Client: How does a binder grip a site where oily side chains lie among charged ones, spread over helices and an exposed chain end? My target is a DUF883 domain-containing protein from Ignatzschineria.

The target sequence: MTKTKGDIVKENITHAAEKLGNVAAKLTDETILKSHEAKRALDDQIATLKEKRDALADNADEARSSLNEQIEALKAKAKELSQLANDKIQKM

The starting minibinder, 93 residues long: SNKQIRELEEGISIAERIIRLGRREGYSEDVHESLSELDNKMIKFALEVRSFEDFKLLLPVIKALKRMMRGGEFSEEAVESIIEILKSVKRRV

Predicted structure:
Amino acid sequence: MTKTKGDIVKENITHAAEKLGNVAAKLTDETILKSHEAKRALDDQIATLKEKRDALADNADEARSSLNEQIEALKAKAKELSQLANDKIQKM
Amino acid sequence: SNKQIRELEEGISIAERIIRLGRREGYSEDVHESLSELDNKMIKFALEVRSFEDFKLLLPVIKALKRMMRGGEFSEEAVESIIEILKSVKRRV
């Protein structure tokens, strides 16, 4: 019944976003939102691959090279998604 | 992160300056330049933020900045709403 301090903060954020949000909701491209989600997932995968790479024994050169190739491929895709999001956000 | 907190504090400072200039001058070249600086900083920050909820909150901020610049219109209420959102995001990062 009584609002918590956290509830009051969430309501203030929602109110401010609502004042601005008619424009954002009307014009927000789902591509922007989906690109952010996909990039976050890629960044998580990259972090996992980097951990696997860094845990390799010193003499595991072929495995390290394979992980580096995978990391670079995922980085390229993440950069592509970031550029797509940037282009869309700039045109908002 | 301390970097993200600093970036948000810089954005809030720019927004507060926009209010002072806008109250004094209306939509002037200095207001336009400050809106453009804030827009650029918020786009960069939005692309770096990990939280999807924070990312979504920053989109209306950026849209409002662009609308004011395209219309040549200073809206004190819009800038106050932007400040509220940035302060809320700052408490979360």
């Amino acid at each position: 019944m009584t609002k918590t301090k956290g509830d009051i903060v969430k309501e203030n954020i929602t109110h401010a976003a609502e004042k601005l949000g008619n424009v954002a909701a009307k014009l927000t491209d789902e591509t922007i939102l989906k690109s952010h989600e996909a990039k976050r997932a890629l960044d998580d995968q990259i972090a996992t691959l980097k951990e696997k790479r860094d845990a390799l024994a010193d003499n595991a050169d072929e495995a390290r090279s394979s992980l580096n190739e995978q990391i670079e491929a995922l980085k390229a895709k993440a950069k592509e998604l970031s550029q797509l999001a940037n282009d869309k956000i700039q045109k908002m | 992160s301390n970097k993200q907190i600093r970036e948000l504090e810089e954005g809030i400072s720019i927004a507060e300056r926009i209010i002072r200039l806008g109250r004094r001058e209306g939509y002037s070249e200095d207001v336009h330049e400050s809106l453009s600086e804030l827009d650029n900083k918020m786009i960069k920050f939005a692309l770096e933020v990990r939280s999807f909820e924070d990312f979504k909150l920053l989109l209306p901020v950026i849209k409002a900045l662009k609308r004011m610049m395209r219309g040549g219109e200073f809206s004190e209420e819009a800038v106050e709403s932007i400040i509220e959102i940035l302060k809320s995001v700052k408490r979360r990062v």

Consultant: It has to cover the nonpolar surface while leaving polar groups with partners or water. All structures and binding outcomes here come from computation, not measurement. Each variant is built on the best design so far, the reference, and compared with it.

Client: Take L57N, L59Y and I62E in binder helix 3. L57 touches target I13, while L59 and I62 share target I89 and M92, with L59 also reaching I32.

Consultant: Predicted binding is greatly reduced, and no reliable complex emerges. Making three nonpolar contacts more polar probably makes them costlier to bury, though their separate effects are unknown.

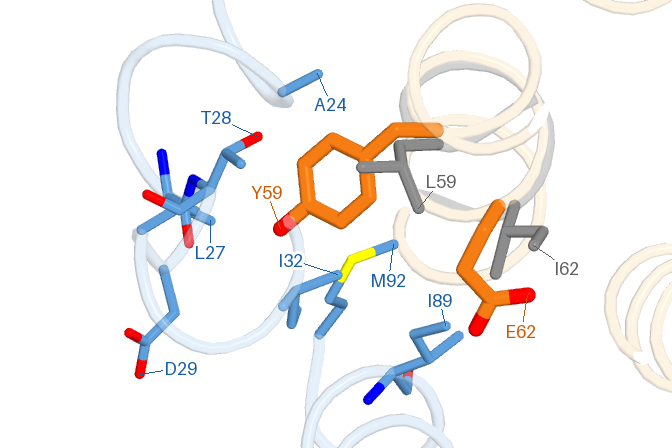
L59Y and I62E overlaid on the reference pose near target I32, I89 and M92, with old side chains gray, new ones orange and target residues blue. In every panel, a dashed line is a polar contact in that particular model; the discussion ignores those that don't recur across predictions.

Client: What about I43H, P60Y, R67Y and A78I? I43 rests against target I89 and Q90, P60 against L20 and R67 against V23, while A78 grazes L20.

Consultant: This variant falls far behind in the prediction, with no convincing placement. Bulkier residues may crowd target L20, or histidine may suit I89 poorly.

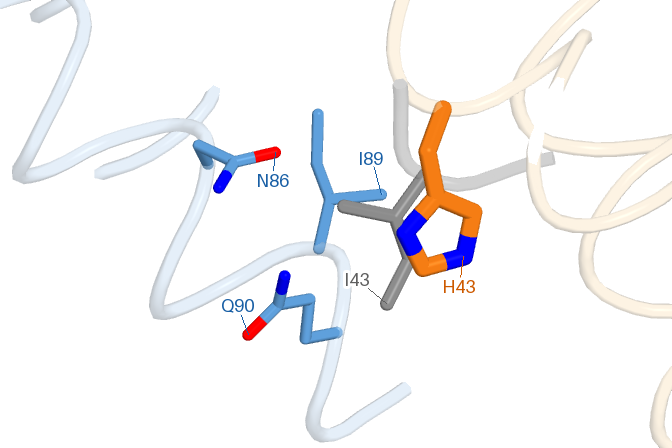
I43H beside target N86, I89 and Q90.

Client: And I43Y, L59F and K63R? I43 and L59 both meet target I89; K63 touches target L27 and hydrogen-bonds to the M92 backbone.

Consultant: It underperforms badly in silico, and its docking is uncertain. Two aromatic rings may not fit where aliphatic side chains did.

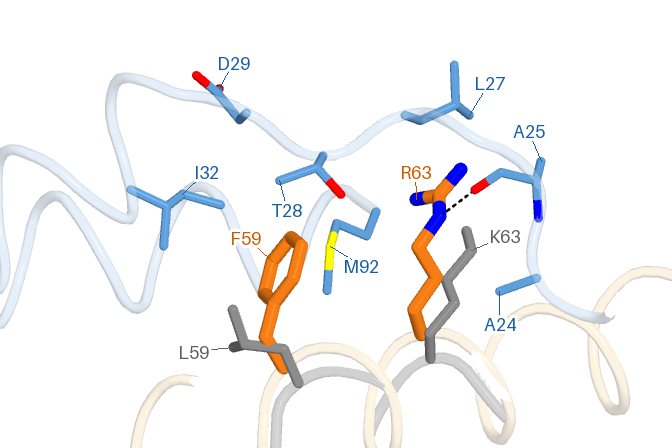
L59F and K63R near target L27, I32 and M92.

Client: What does I43W do alone, at that contact with target I89 and Q90?

Consultant: The modelled interaction gets much weaker, leaving no dependable pose. Tryptophan is hydrophobic too, so size and shape probably matter here.

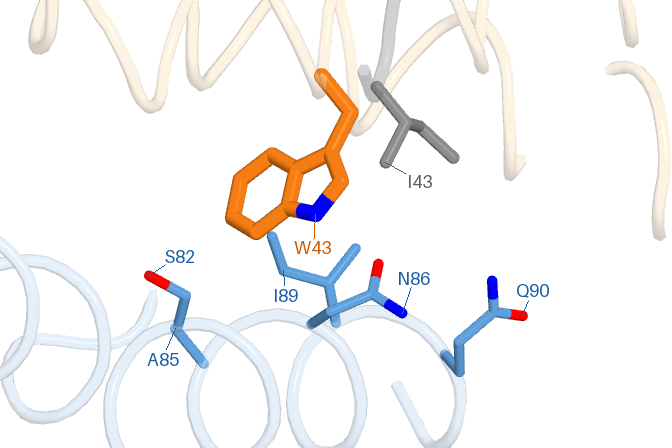
I43W near target N86, I89 and Q90.

Client: How about G11A, N40Q and S81A? Only S81 has steady contacts, with target A16 and L20.

Consultant: Predicted binding is improved, and all three mutations enter the reference. Q40 hydrogen-bonds to target Q90, A81 lies against target A16, K19 and L20, and binder R70 gains a bond to the target's K91 backbone. Glutamine's longer reach may help, as may alanine's nonpolar, helix-favoring character, but the credit cannot be divided.

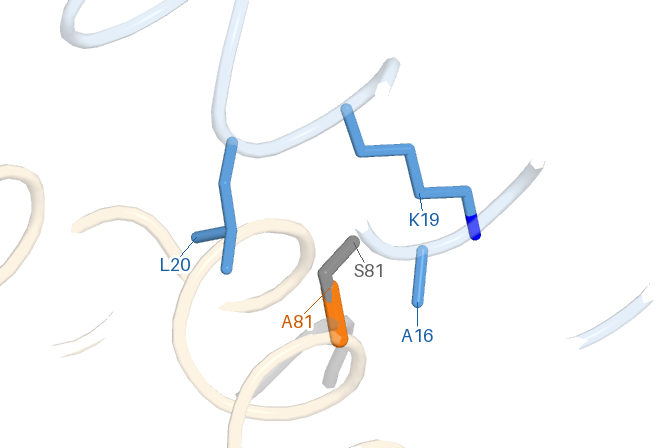
S81A beside target A16, K19 and L20.

Client: And G71R, at a helix 3 position without lasting target contact?

Consultant: Predicted binding is essentially unchanged, so the reference stays. The arginine finds no partner. Binder R70 loses its bond to target K91, and I85 its contact with target L20, at no evident cost.

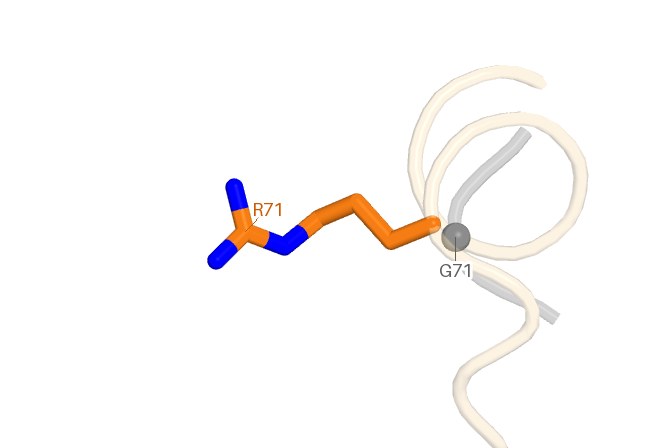
G71R, with no target residue close enough to draw.

Client: Consider L47F, K63E, K66E and R92I. L47 sits on target A85 and N86, and K63 brushes target M92. K66 lies along target Q90 and M92, bonding to the Q90 backbone. Binder R92 has no steady contact.

Consultant: The variant comes out far behind in the prediction, without a trustworthy pose. Glutamate cannot donate lysine's hydrogen bond, and the target's terminal carboxylate may repel it.

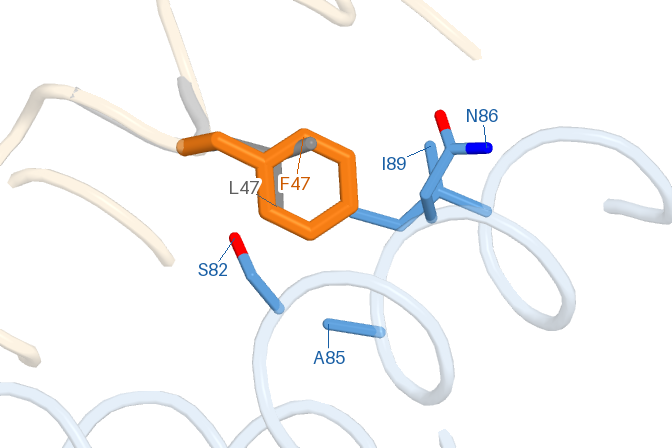
L47F overlaid on the reference pose near target A85, N86 and I89.

Client: What if K66A is the only mutation, replacing the lysine that meets target Q90 and M92?

Consultant: Predicted binding drops sharply, and no clear arrangement remains. Alanine lacks both the amino group and the long hydrocarbon stem, which suggests that lysine's bonding, packing or charge helps hold the target's end.

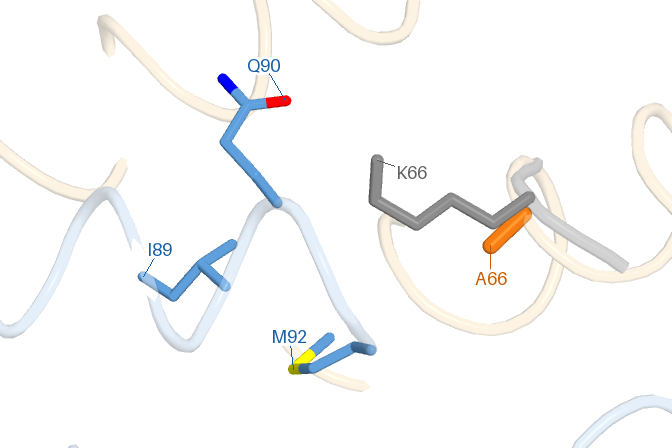
K66A overlaid on the reference pose near target I89, Q90 and M92.

Client: And L47F, K63R, K66I and A78L? The old residues respectively meet target A85 and N86, skim M92, bond to Q90 and skim L20.

Consultant: The modelled interaction is far weaker, with no credible docking. Losing K66 could be enough, as the alanine variant suggests, though the other mutations may contribute.

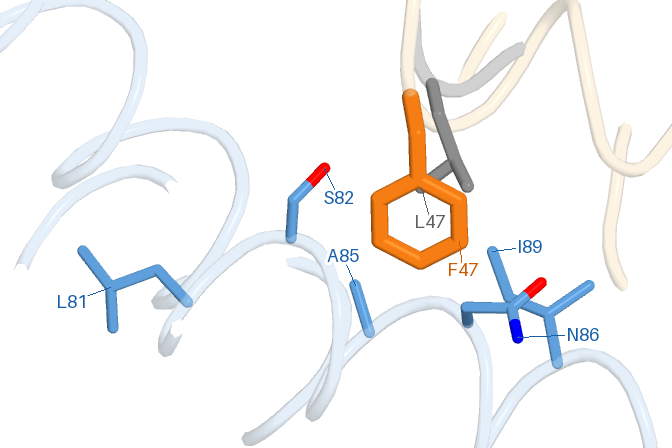
L47F superimposed on the reference pose beside target S82, A85 and N86.

Client: What about R67D? In the reference, that arginine only grazes target V23.

Consultant: It outperforms the reference in silico and takes its place. D67 makes no steady target contact, so the contacts do not explain the gain.

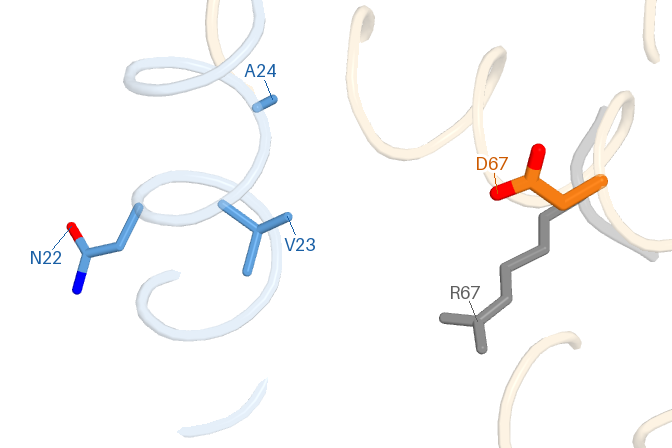
R67D near target N22, V23 and A24.

Client: Take L47S, P60V, K66L and R70M. L47 covers target A85 and N86, and P60 target L20 and A24. K66 and R70 bond to the target backbone at Q90 and M92, respectively.

Consultant: Predicted binding is much reduced, and the binder has no reliable placement. Neither leucine nor methionine can supply those side-chain hydrogen bonds, a plausible cause alongside serine's smaller packing surface.

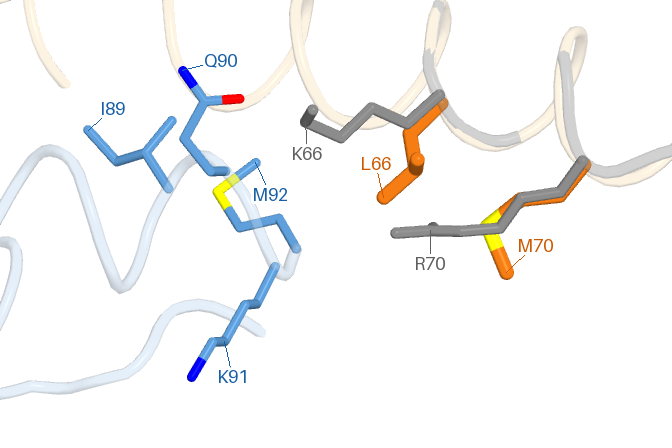
K66L and R70M overlaid on the reference pose near target Q90, K91 and M92.

Client: How do E29K, P60I, D67R and G71R fare? Only P60 steadily touches the target, at L20 and A24.

Consultant: They come out ahead in the prediction, and all four are carried forward. I60 and binder A64 press against target L20. The restored R67 touches target V23 and bonds to its backbone, while binder K63 bonds to the target's K26 backbone. K29 and R71 find no steady partners. Replacing proline may regularize helix 3 and seat it better, but no variant isolates that change.

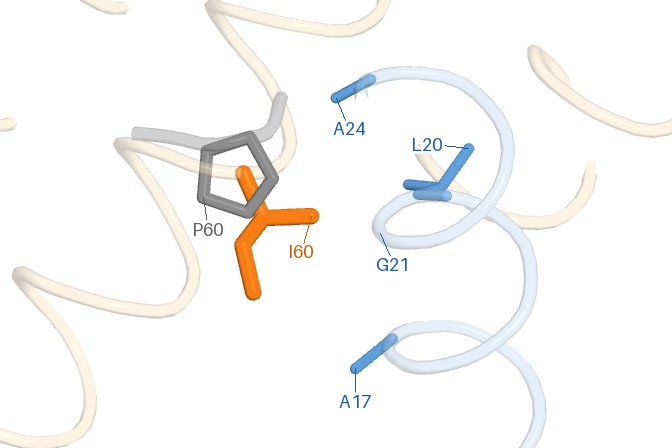
P60I near target A17, L20 and A24.

Client: And V49N? This loop valine makes a backbone hydrogen bond to target H36.

Consultant: It underperforms severely in silico, giving no well-defined complex. Asparagine has the same backbone atoms, so that contact alone offers no explanation; the loop's shape may shift.

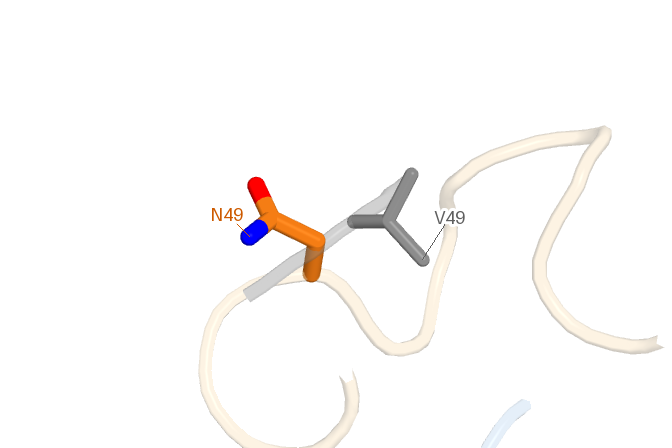
V49N overlaid on the reference pose, with no target residue close enough to draw.

Client: What about L47I, V49S, S51E and A78G? L47 contacts target A85 and N86, V49 bonds to target H36, and S51 and A78 lightly touch target H36 and L20, respectively.

Consultant: The modelled interaction weakens greatly. S49 keeps the backbone bond and both light contacts persist, but I47 reaches only target N86, and binder R50 and F52 lose their hold on H36. The loop and its flanks probably fit less snugly.

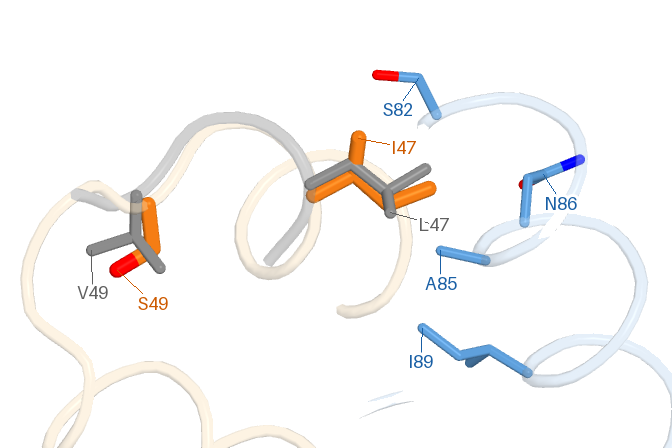
L47I and V49S with target A85, N86 and I89.

Client: Consider L47F, F55Y and L57F. L47 meets target A85 and N86, F55 nestles among target I32, L33, H36 and I89, and L57 skims target I13 and A17.

Consultant: Predicted binding is reduced. F47 adds target I89, F57 settles on I13 and A17, and binder K56 reaches target L33. Y55 bonds to the target's I32 backbone but leaves L33 and I89. Binder R67 also loses target V23, and E77 its salt bridge to target K19. Local gains may come at the expense of the overall fit.

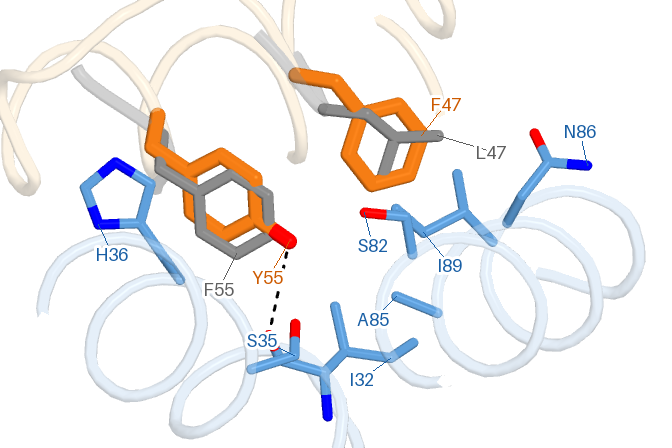
F55Y and L47F near target I32, H36, A85 and I89.

Client: What does R50K do? The arginine has a backbone bond to target H36, lies against the like-charged target R40 and forms a salt bridge with target D44.

Consultant: It comes out behind in the prediction. K50 makes only a backbone bond to target R40, and binder F52 loses target H36. Charge alone seems insufficient: arginine's reach and flat guanidinium group probably suit this spot.

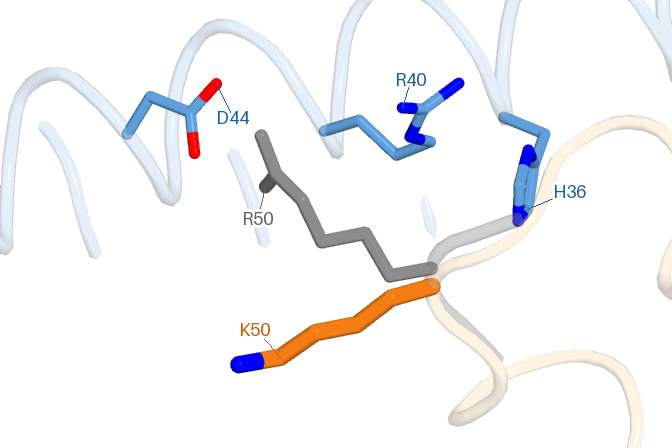
R50K beside target H36, R40 and D44.

Client: And I43E, I62K and R92Q? I43 touches target I89 and Q90, I62 touches target I89 and M92, and binder R92 brushes target I13.

Consultant: Predicted binding falls steeply, with no settled pose. The likely cost is burying charges around the hydrophobic target I89.

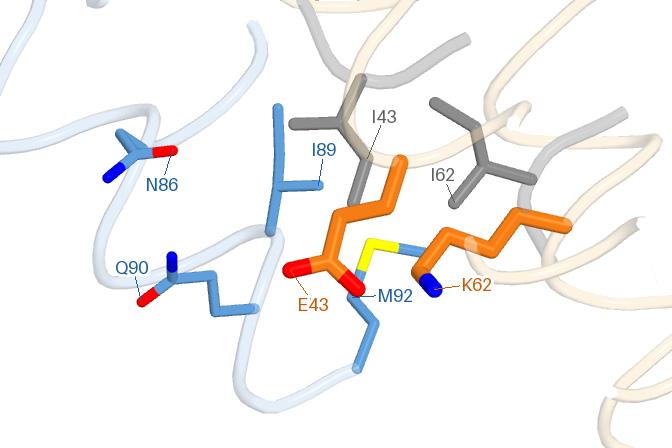
I43E and I62K near target I89, Q90 and M92.

Client: How about Q40I, I43Y, F52L and K56L? Q40 bonds to target Q90, I43 meets target I89 and Q90, F52 covers target L33 and H36, and K56 grazes L33.

Consultant: This variant trails far behind in silico, and its placement is unreliable. It removes a hydrogen-bonding group, shrinks F52 and puts a ring at position 43, any of which could hurt.

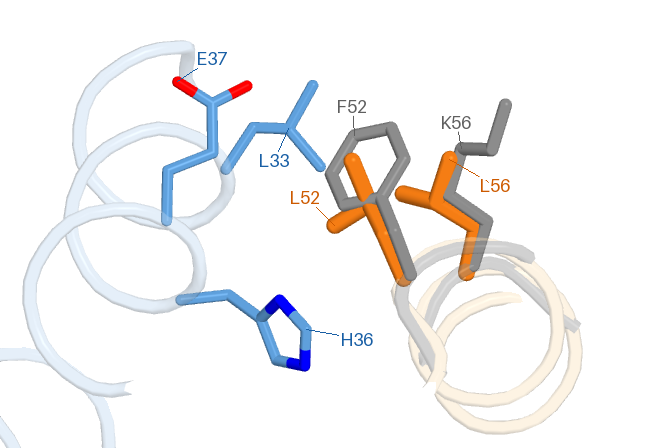
F52L and K56L overlaid on the reference pose near target L33, H36 and E37.

Client: Which design is best overall?

Consultant: The one carrying G11A, E29K, N40Q, P60I, G71R and S81A, with position 67 back to arginine. Its predicted binding is greatly improved over the start, and its interface is modelled with confidence.

Its sequence: SNKQIRELEEAISIAERIIRLGRREGYSKDVHESLSELDQKMIKFALEVRSFEDFKLLLIVIKALKRMMRRGEFSEEAVEAIIEILKSVKRRV

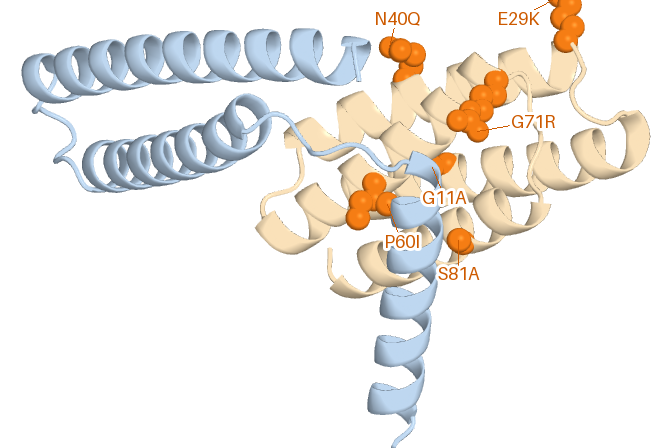
The whole final complex, with the target pale blue, the binder pale orange and side chains that differ from the start as orange spheres.

Client: So what does this target want from a binder?

Consultant: The predictions favor closely fitted nonpolar side chains. Binder I43, L59 and I62 surround target I89, L47 covers target A85, and F52 and F55 meet target L33 and H36. Around target L20, they favor aliphatic I60 and small A81, though both arrive with other mutations.

Long polar side chains secure the edges: binder K66 and R70 at the target's terminal backbone, Q40 at target Q90, R50 at target D44 and E77 at target K19. Single mutations give the clearest case for keeping I43, V49, R50 and K66, whereas position 67 accepts either charge, depending on context.

The predictions argue against a bulky ring at 43, asparagine at 49, lysine at 50 and removing the lysine at 66. Combined mutations also suggest avoiding charges against target I89, and extra aromatic bulk where the packing already fits.